# Designing a minibinder against an Acinetobacter DUF4154 protein

The target was a DUF4154 domain-containing protein from Acinetobacter.

Target sequence: MTAFKYKIYLTLLSCLMISQVQAQPQLNLPATTLTILSYVRWNTPNPISLCILNNSQLSNQFIQVNQQLKSAYQIQAVSLSELNKVMCNAVFFSTYTPREEQNIINNLKDAPLTFSSNNTECELGSAFCLYQNKTRTSFKVNLASLSQSQARVDPRVLLLAKSTEP

Starting binder sequence: MEEELRKALKGKLREQFEKAEEKYKNGEISEERYEKLLDKFGIIAELKKLEPKRALKIVDYIKKNYEDEDFEEILKALVKELEERQQ

Here is the predicted structure of the unmutated complex.
């Protein structure tokens, strides 16, 4: 009796480990973003701040993944009016068009590293443009936007992108 | 790592890699510098796997945003190889 229950628990634990990897697609976008951030050579003191613009639900997903990955990033949801008042080493756009992204970036006093989940062509606005399909999160890179940011990335992250844009 | 790089690199790139190996074995460069050179050659080996046009865009970004004499020499050899592949 006891040995049979123990074997069932071990089997269930293995299945849960596998299911957790495959059953959390909404966390793939934050996980990919934090992975990209791990390739950045930051010149500023820790903690490195990632600001999630006007999306507290997404910010909560980032906080969850930051904890799961044991990463030390400071994740904060910010409004557009707060964006120039707080320290943002990186900014994540989720609800703006590429033109709006570029306009916001042009008016920032700092040159943060920029990410977007709403910029499929990645030709204007953010430097890293993420998109999801059923199985994974992928990204494109806007090399011009990346070059204009204060961030310098390990070139290996550019090898992971699906494409590079002007 | 060295064995994989030796198989992946050709021509001038392979010559540069083997020269770096020799300098390290002879004590002419530090272990730290040698490890950084291996890292650069690893990036080069991955860039060679890409379509030449895409690899050249990444090379241009590296040249514009990094100042590293060791990388500059290796990148010159890669550019020549990539441009020949486009023919």
């Amino acid at each position: 009796m006891t040995a049979f229950k123990y074997k069932i628990y071990l089997t269930l634990l293995s299945c849960l480990m596998i299911s957790q990897v495959q059953a959390q697609p909404q966390l793939n976008l934050p996980a990919t973003t934090l992975t990209i951030l791990s390739y950045v050579r930051w010149n500023t003191p820790n903690p490195i701040s990632l600001c999630i613009l006007n999306n507290s639900q997404l910010s909560n997903q980032f906080i969850q993944v930051n904890q799961q990955l044991k990463s030390a990033y400071q994740i904060q949801a910010v409004s557009l009016s707060e964006l120039n008042k707080v320290m943002c080493n990186a900014v994540f756009f989720s609800t703006y068009t590429p033109r709006e992204e570029q306009n916001i970036i042009n008016n920032l006093k700092d040159a943060p590293l920029t990410f977007s989940s709403n910029n499929t062509e990645c030709e204007l606005g953010s430097a890293f443009c993420l998109y999801q399909n059923k199985t994974r999160t992928s990204f494109k890179v806007n090399l011009a936007s990346l070059s204009q940011s204060q961030a310098r990335v390990d070139p290996r992250v550019l090898l992971l992108a699906k494409s590079t844009e002007p | 790592m060295e064995e994989e790089l030796r198989k992946a690199l050709k021509g001038k790139l392979r010559e540069q890699f083997e020269k770096a190996e020799e300098k390290y074995k002879n004590g002419e460069i530090s272990e730290e510098r040698y490890e950084k050179l291996l890292d650069k050659f690893g990036i080069i080996a991955e860039l060679k796997k890409l379509e030449p046009k895409r690899a050249l865009k990444i090379v241009d970004y590296i040249k514009k945003n990094y100042e590293d004499e060791d990388f500059e020499e290796i990148l010159k050899a890669l550019v020549k190889e990539l441009e020949e592949r486009q023919q």

All structures and binding effects described here were inferred by computation, and none was observed in an experiment.

## E46Q

The first variant replaced Glu46, in the binder's third helix, where it lay against target Leu159. With E46Q in place, the binder was predicted to bind about as well as before.

Gln46 kept the leucine contact, and binder Asn65 picked up a hydrogen bond to target Arg152. Glutamine has the reach of glutamate without its charge, so the charge probably mattered little here. The starting design remained the template, the design on which the next variant was built.

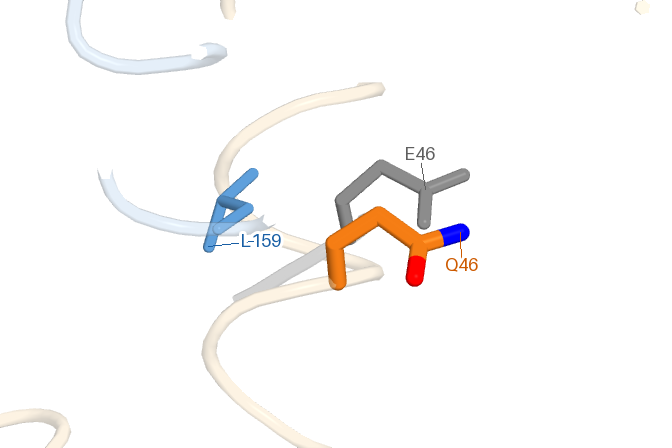
E46Q beside target Leu159, with the old side chain in gray, the new one in orange and target residues in blue. These views use one predicted model apiece and draw its polar contacts as dashes; the text follows the consensus of the predictions, so the two can differ.

## Y61L

Tyr61, in the binder's fourth helix, nestled against target Leu143, Leu146, Ser147 and Leu158. When the binder carried Y61L, its predicted affinity fell sharply.

No reliable docked arrangement emerged. Leucine is hydrophobic too, but it is shorter and lacks both ring and hydroxyl, so it probably could not cover this leucine-rich patch. The template kept its tyrosine.

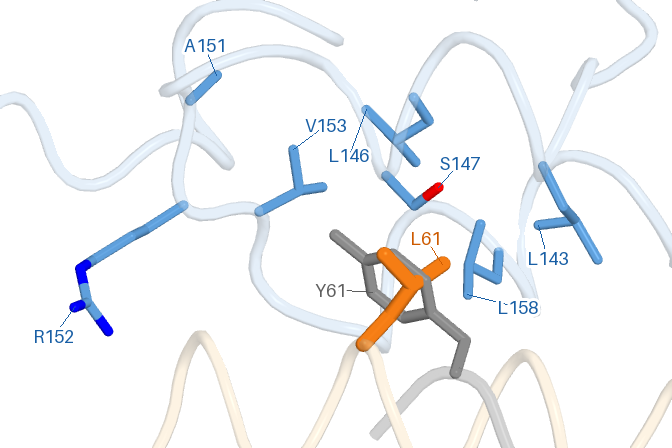
Y61L with target residues including Leu143, Leu146, Ser147 and Leu158.

## D39N

Asp39, in the binder's third helix, held target Arg156 through a salt bridge and a backbone hydrogen bond. Under D39N, modelled binding was essentially unaffected.

Asn39 only grazed the arginine. The ion pair evidently added little, perhaps because water competes well for such charges. The replacement was not carried forward.

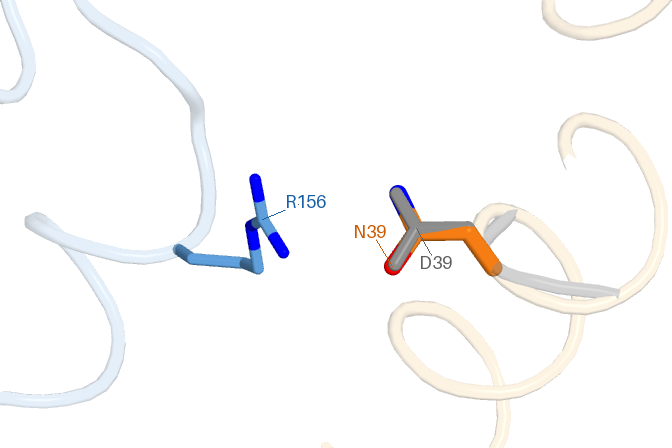
D39N near target Arg156, with the old binder superposed on the new pose.

## Y66F

Tyr66, in the loop after the binder's fourth helix, hydrogen-bonded to the backbone of target Val153. For the Y66F variant, binding was expected to stay level with the template.

With the hydroxyl gone, the ring rested on target Pro155. Either the hydrogen bond was worth little or the nonpolar contact made up for it. The template was unchanged.

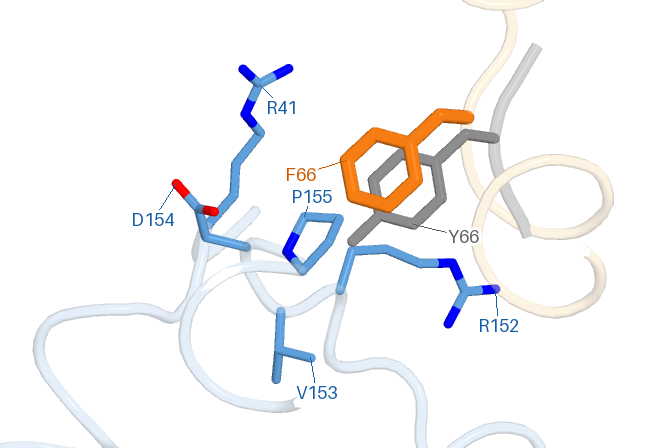
Y66F with target residues including Val153 and Pro155.

## D39M and I43K

Two positions in the binder's third helix changed together: Asp39, the partner of target Arg156, and Ile43, which sat against target Pro155 and Arg156. With D39M and I43K in place, the binder was predicted to bind far worse.

The model could not place it on the target with any certainty. Lysine put a positive charge where a nonpolar side chain had met the arginine, which may have been the greater problem, but this variant could not separate the two effects. Both replacements were dropped.

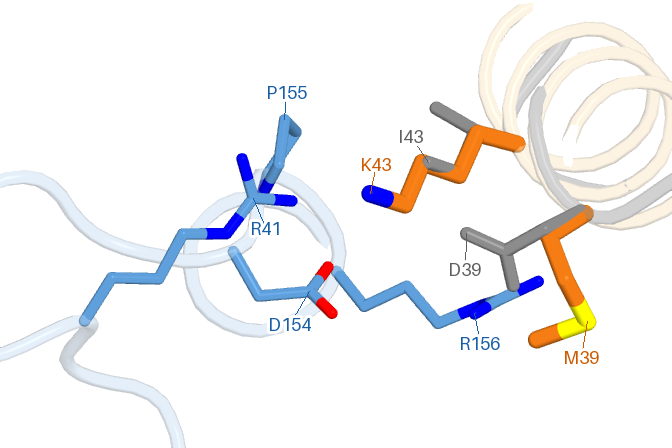
D39M and I43K near target Pro155 and Arg156, with the variant superposed on the earlier design's pose.

## N65D and Y66W

Asn65, at the end of the binder's fourth helix, hydrogen-bonded to target Ser147 and leaned on target Arg152, while binder Tyr66 bonded to the backbone of target Val153. When the binder carried N65D and Y66W, its predicted affinity rose substantially.

Asp65 formed a salt bridge with target Arg41, and Trp66 made no lasting contact with the target. An acid should suit a site flanked by arginines, but the replacements arrived together and neither could be given the credit. This variant became the template.

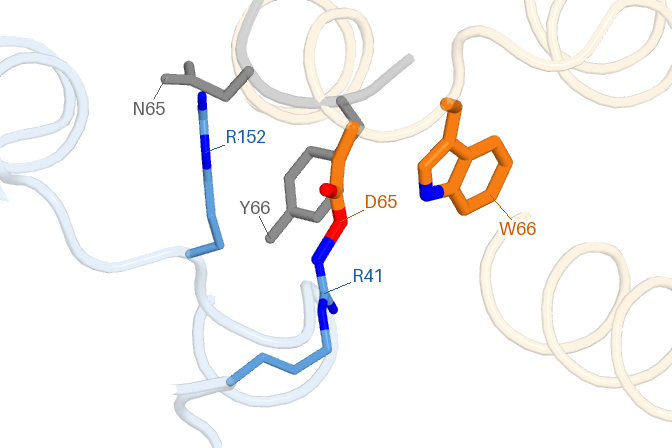
N65D and Y66W near target Arg41 and Arg152, with the old binder superposed on the new pose.

## D39E

Binder Asp39 still had its salt bridge and backbone hydrogen bond with target Arg156. Under D39E, modelled binding was weaker.

Glu39 retained a salt bridge and lay along the arginine, but the extra methylene brought its carboxylate close to target Asp154. Repulsion between the acids was the likely cost, and since neutral asparagine had been tolerated, the salt bridge probably offered little compensation. Asp39 stayed.

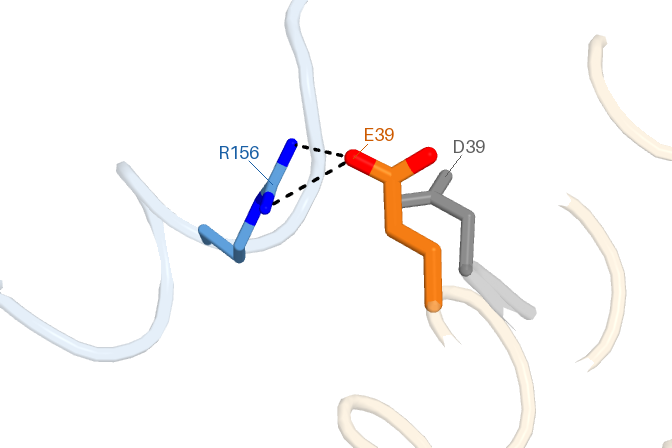
D39E beside target Arg156.

## R54E

Arg54, in the binder's fourth helix, donated hydrogen bonds to the backbone of target Leu158 and Ala161. For the R54E variant, binding was expected to increase relative to the template.

Glu54 gave up those bonds for a salt bridge with target Lys162, and binder Leu50 now also met that lysine. Reversing the charge plausibly turned an unfavorable neighbor into a partner. The template now carried R54E along with N65D and Y66W.

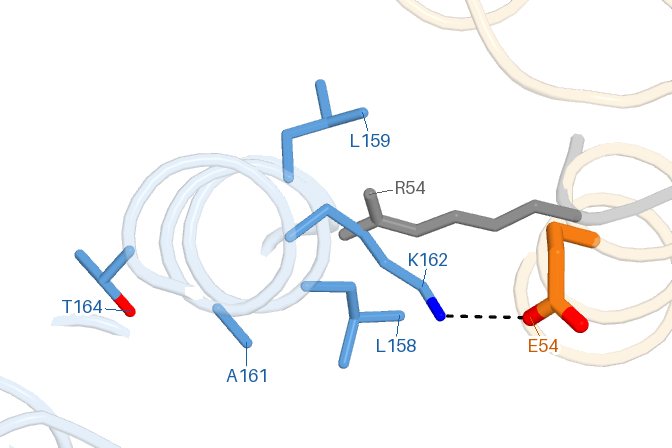
R54E with target residues including Leu158, Ala161 and Lys162.

## E54L

The next variant replaced binder Glu54, now paired with target Lys162. With E54L in place, the binder was predicted to bind less well.

Leu54 touched target Thr164 instead. A modest packing contact apparently did not repay the lost ion pair, which supported a role for charge at this position. The glutamate was retained.

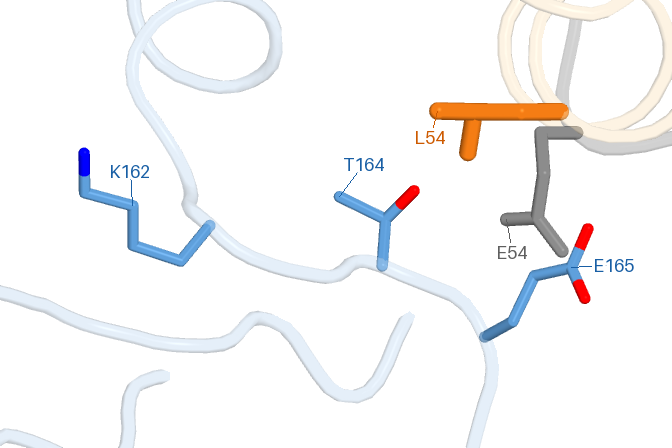
E54L with target Lys162, Thr164 and Glu165.

## K64W

Lys64, in the binder's fourth helix, only brushed target Arg152. When the binder carried K64W, its predicted affinity dropped steeply.

Trp64 made no more of the arginine than lysine had, and neighboring binder Asp65 lost a salt bridge that it made to Arg152 in the template. The bulky indole may have disturbed this corner of the interface, although the contacts did not fully explain so large a loss. The variant was discarded.

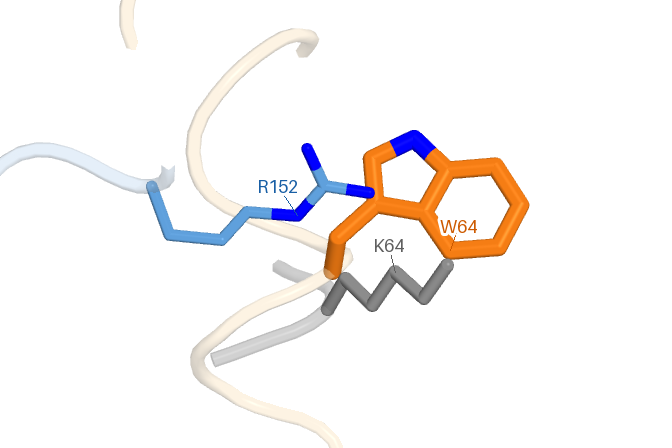
K64W near target Arg152.

## E46M

Binder Glu46 still rested on target Leu159. Under E46M, modelled binding was poorer.

Met46 touched both Leu159 and target Arg156, so more contact did not make a better design. Given the tolerance for glutamine, the position may prefer a polar tip that can face water, though the contacts themselves revealed no penalty. The template kept Glu46.

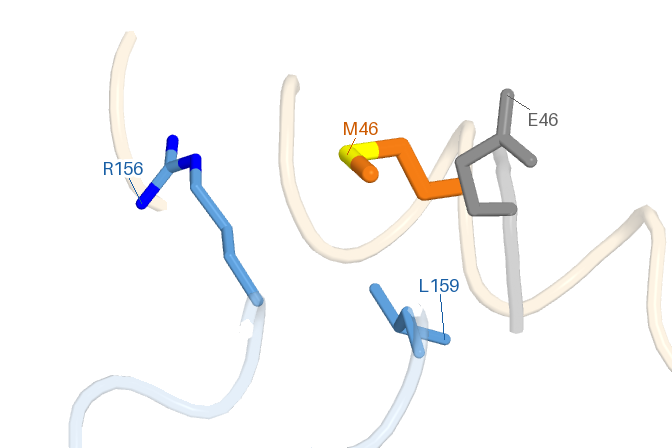
E46M with target Arg156 and Leu159.

## E46D

This replacement shortened binder Glu46, the neighbor of target Leu159, while preserving its charge. For the E46D variant, binding was expected to decrease relative to the template.

Asp46 still reached the leucine. Aspartate has less aliphatic stem to offer, however, and is a poorer helix former than glutamate or glutamine. Either could have accounted for the loss, and it was not adopted.

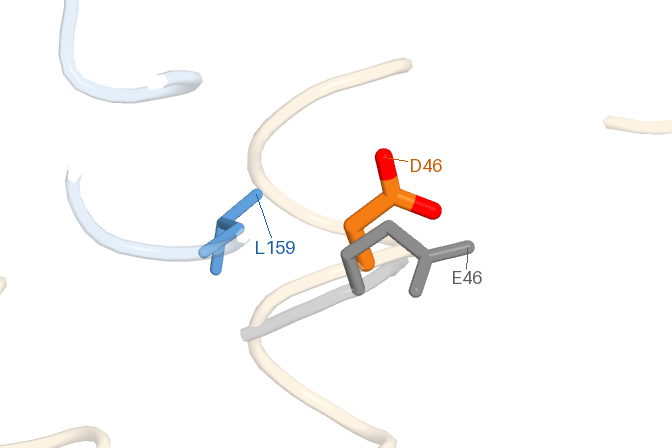
E46D beside target Leu159.

## I43D

Here binder Ile43, which lay against target Pro155 and Arg156, was changed on its own. With I43D in place, the binder was predicted to bind much more weakly.

No dependable pose was found, even though an acid might seem a natural partner for the arginine. The position probably needs nonpolar bulk against the proline ring and the arginine's stem, a reading that also fit the earlier variant containing Lys43. The isoleucine stayed.

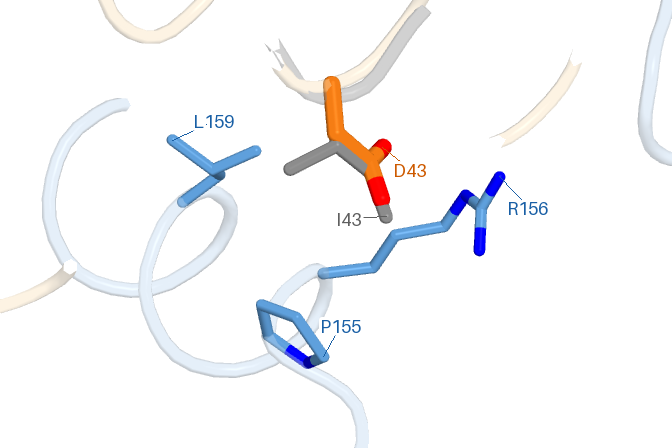
I43D near target Pro155, Arg156 and Leu159, with the variant superposed on the earlier design's pose.

## D65N

In the current template, binder Asp65 formed salt bridges with target Arg41 and Arg152 and also leaned on the latter. D65N restored the original residue while leaving Trp66 in place, and predicted affinity held roughly steady.

Asn65 lay against Arg152 and hydrogen-bonded to it. Binder Trp66 now touched target Val153 and Asp154, and binder Ile43 reached target Leu159. The charge at position 65 therefore seemed dispensable in this background. That hinted at a contribution from Trp66 to the earlier gain, although the new contacts might simply have offset the lost salt bridges. The template kept Asp65.

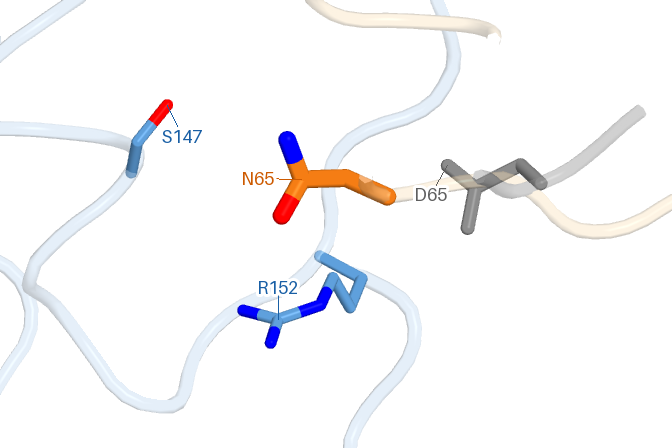
D65N near target Ser147 and Arg152, with the old binder superposed on the new pose.

## Q16L

Gln16, in the binder's second helix, had no persistent contact with the target. Under Q16L, modelled binding was better.

Leu16 had none either, so the contacts did not explain the gain. Leucine favors helices and might have firmed up the binder's own fold, but that remained conjecture. Q16L joined the template.

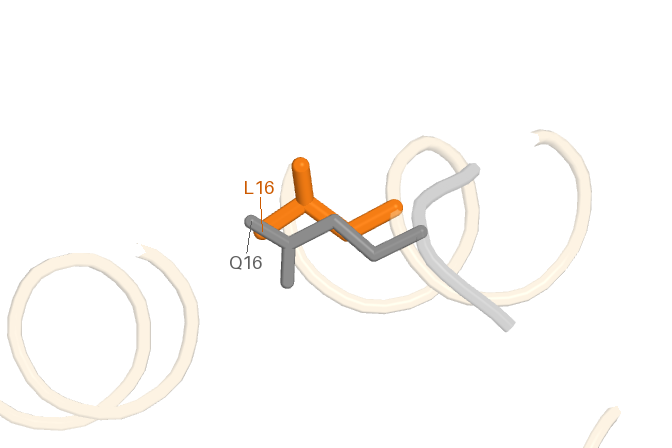
Q16L, with no target residue close enough to be drawn.

## D65W

In this template, binder Asp65 was paired with target Arg152. For the D65W variant, binding was expected to fall well below that of the template.

Trp65 spread over target Arg41, Arg152 and Val153, and binder Trp66 met target Pro155. Meanwhile binder Ile43 lost its hold on Pro155, and binder Tyr61 lost the packing and backbone hydrogen bond it had been making with Arg152. Because asparagine had been tolerated, bulk was a likelier cause than loss of charge, with the indole apparently displacing more useful contacts. The replacement was rejected.

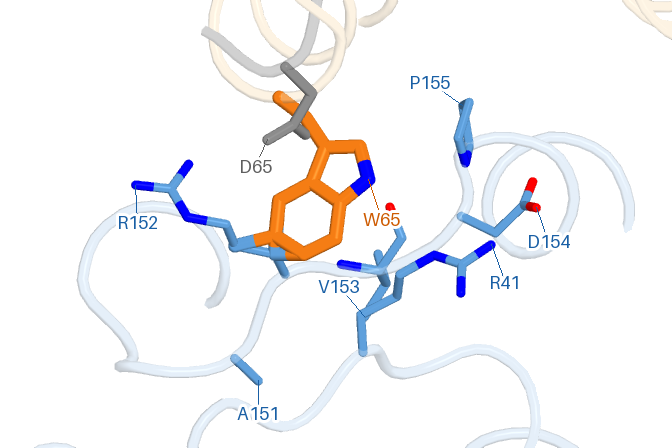
D65W with target residues including Arg41, Arg152, Val153 and Pro155.

## E46D again

Binder Glu46, still against target Leu159, was shortened once more, now with Leu16 present. With E46D in place, the binder was again predicted to bind less well.

Asp46 kept the leucine contact and binder Asp39 regained a backbone hydrogen bond to target Arg156, but binder Tyr61 lost its contacts with target Arg152. The same result in two backgrounds strengthened the case for the longer side chain, and Glu46 was retained.

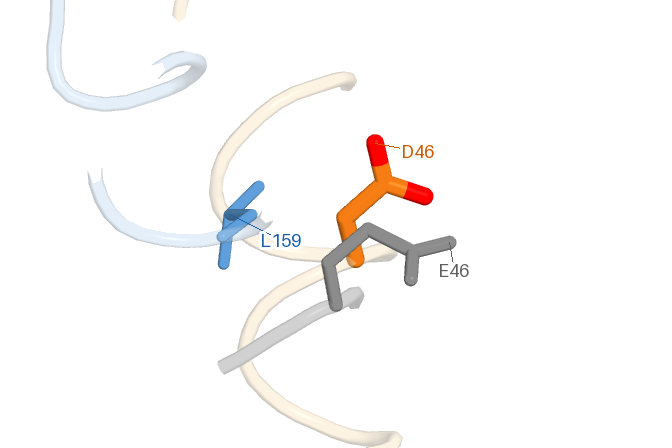
E46D next to target Leu159.

## E54G

This replacement removed the side chain of binder Glu54, the salt-bridge partner of target Lys162. When the binder carried E54G, its predicted affinity fell a long way.

Gly54 made no stable contact, and binder Leu50 also parted from Lys162. A backbone hydrogen bond from binder Asp39 to target Arg156 and packing of binder Asp65 on target Arg152 did not compensate. Glycine probably loosened the helix as well as removing the ion pair, which would explain why it cost more than leucine had. The template stood.

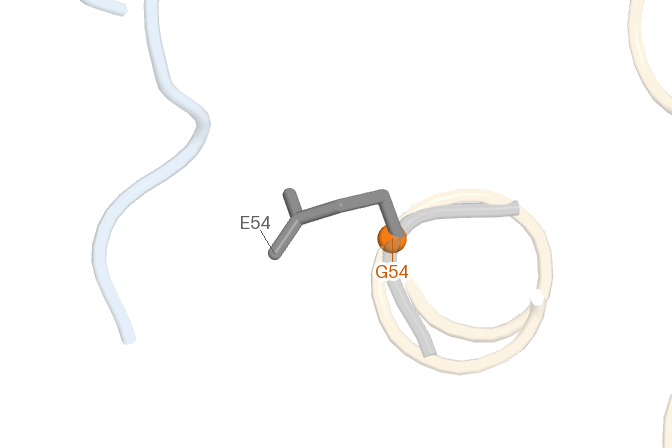
E54G, with the old binder superposed on the new pose and no target residue close enough to be drawn.

## The final design

The best design carried Q16L, R54E, N65D and Y66W. It was predicted to bind far better than the starting design, and its interface was modelled with confidence.

Final binder sequence: MEEELRKALKGKLRELFEKAEEKYKNGEISEERYEKLLDKFGIIAELKKLEPKEALKIVDYIKKDWEDEDFEEILKALVKELEERQQ

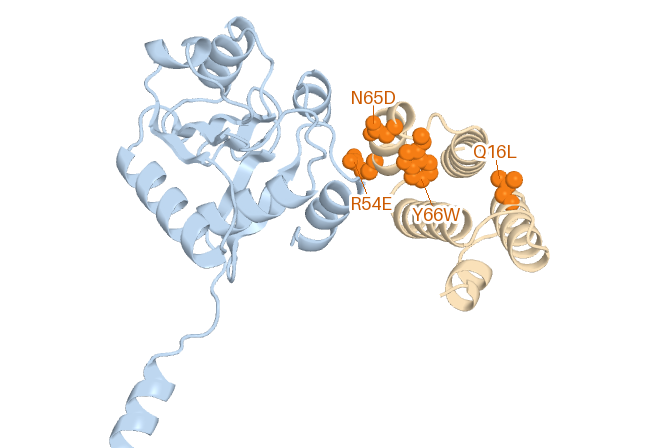
The final complex, with the target in pale blue, the binder in pale orange and the side chains that differ from the start as orange spheres.

## What this target wants

The predictions favored a nonpolar center presented by the binder's third and fourth helices. Binder Tyr61 was the apparent anchor, covering target Leu143, Leu146, Ser147 and Leu158, and both packing and hydrogen-bonding with target Arg152 and Val153. Leucine could not stand in for it. Binder Ile43, against target Pro155 and Arg156, was best kept nonpolar. Binder Leu47, Ile58 and Ile62 completed the surface against target Leu159, Leu158 and Pro155 respectively, and binder Leu50 met target Lys162, but none of these was varied.

Around that center, the models favored acidic or neutral polar side chains of the proper length. The clearest preference for charge was binder Glu54, opposite target Lys162. Aspartate and asparagine served about equally at binder position 39, by target Arg156, and at binder position 65, by target Arg152. Binder position 46 suited glutamate or glutamine over target Leu159. Binder Leu16 and Trp66 belonged to the best design without an established role at the interface.

The predictions argued against charge at binder position 43, a longer acid at 39 that approaches target Asp154, aspartate or methionine at 46, arginine, leucine and especially glycine at 54, and tryptophan at 64 or 65, where added bulk appeared to upset the contacts around target Arg152.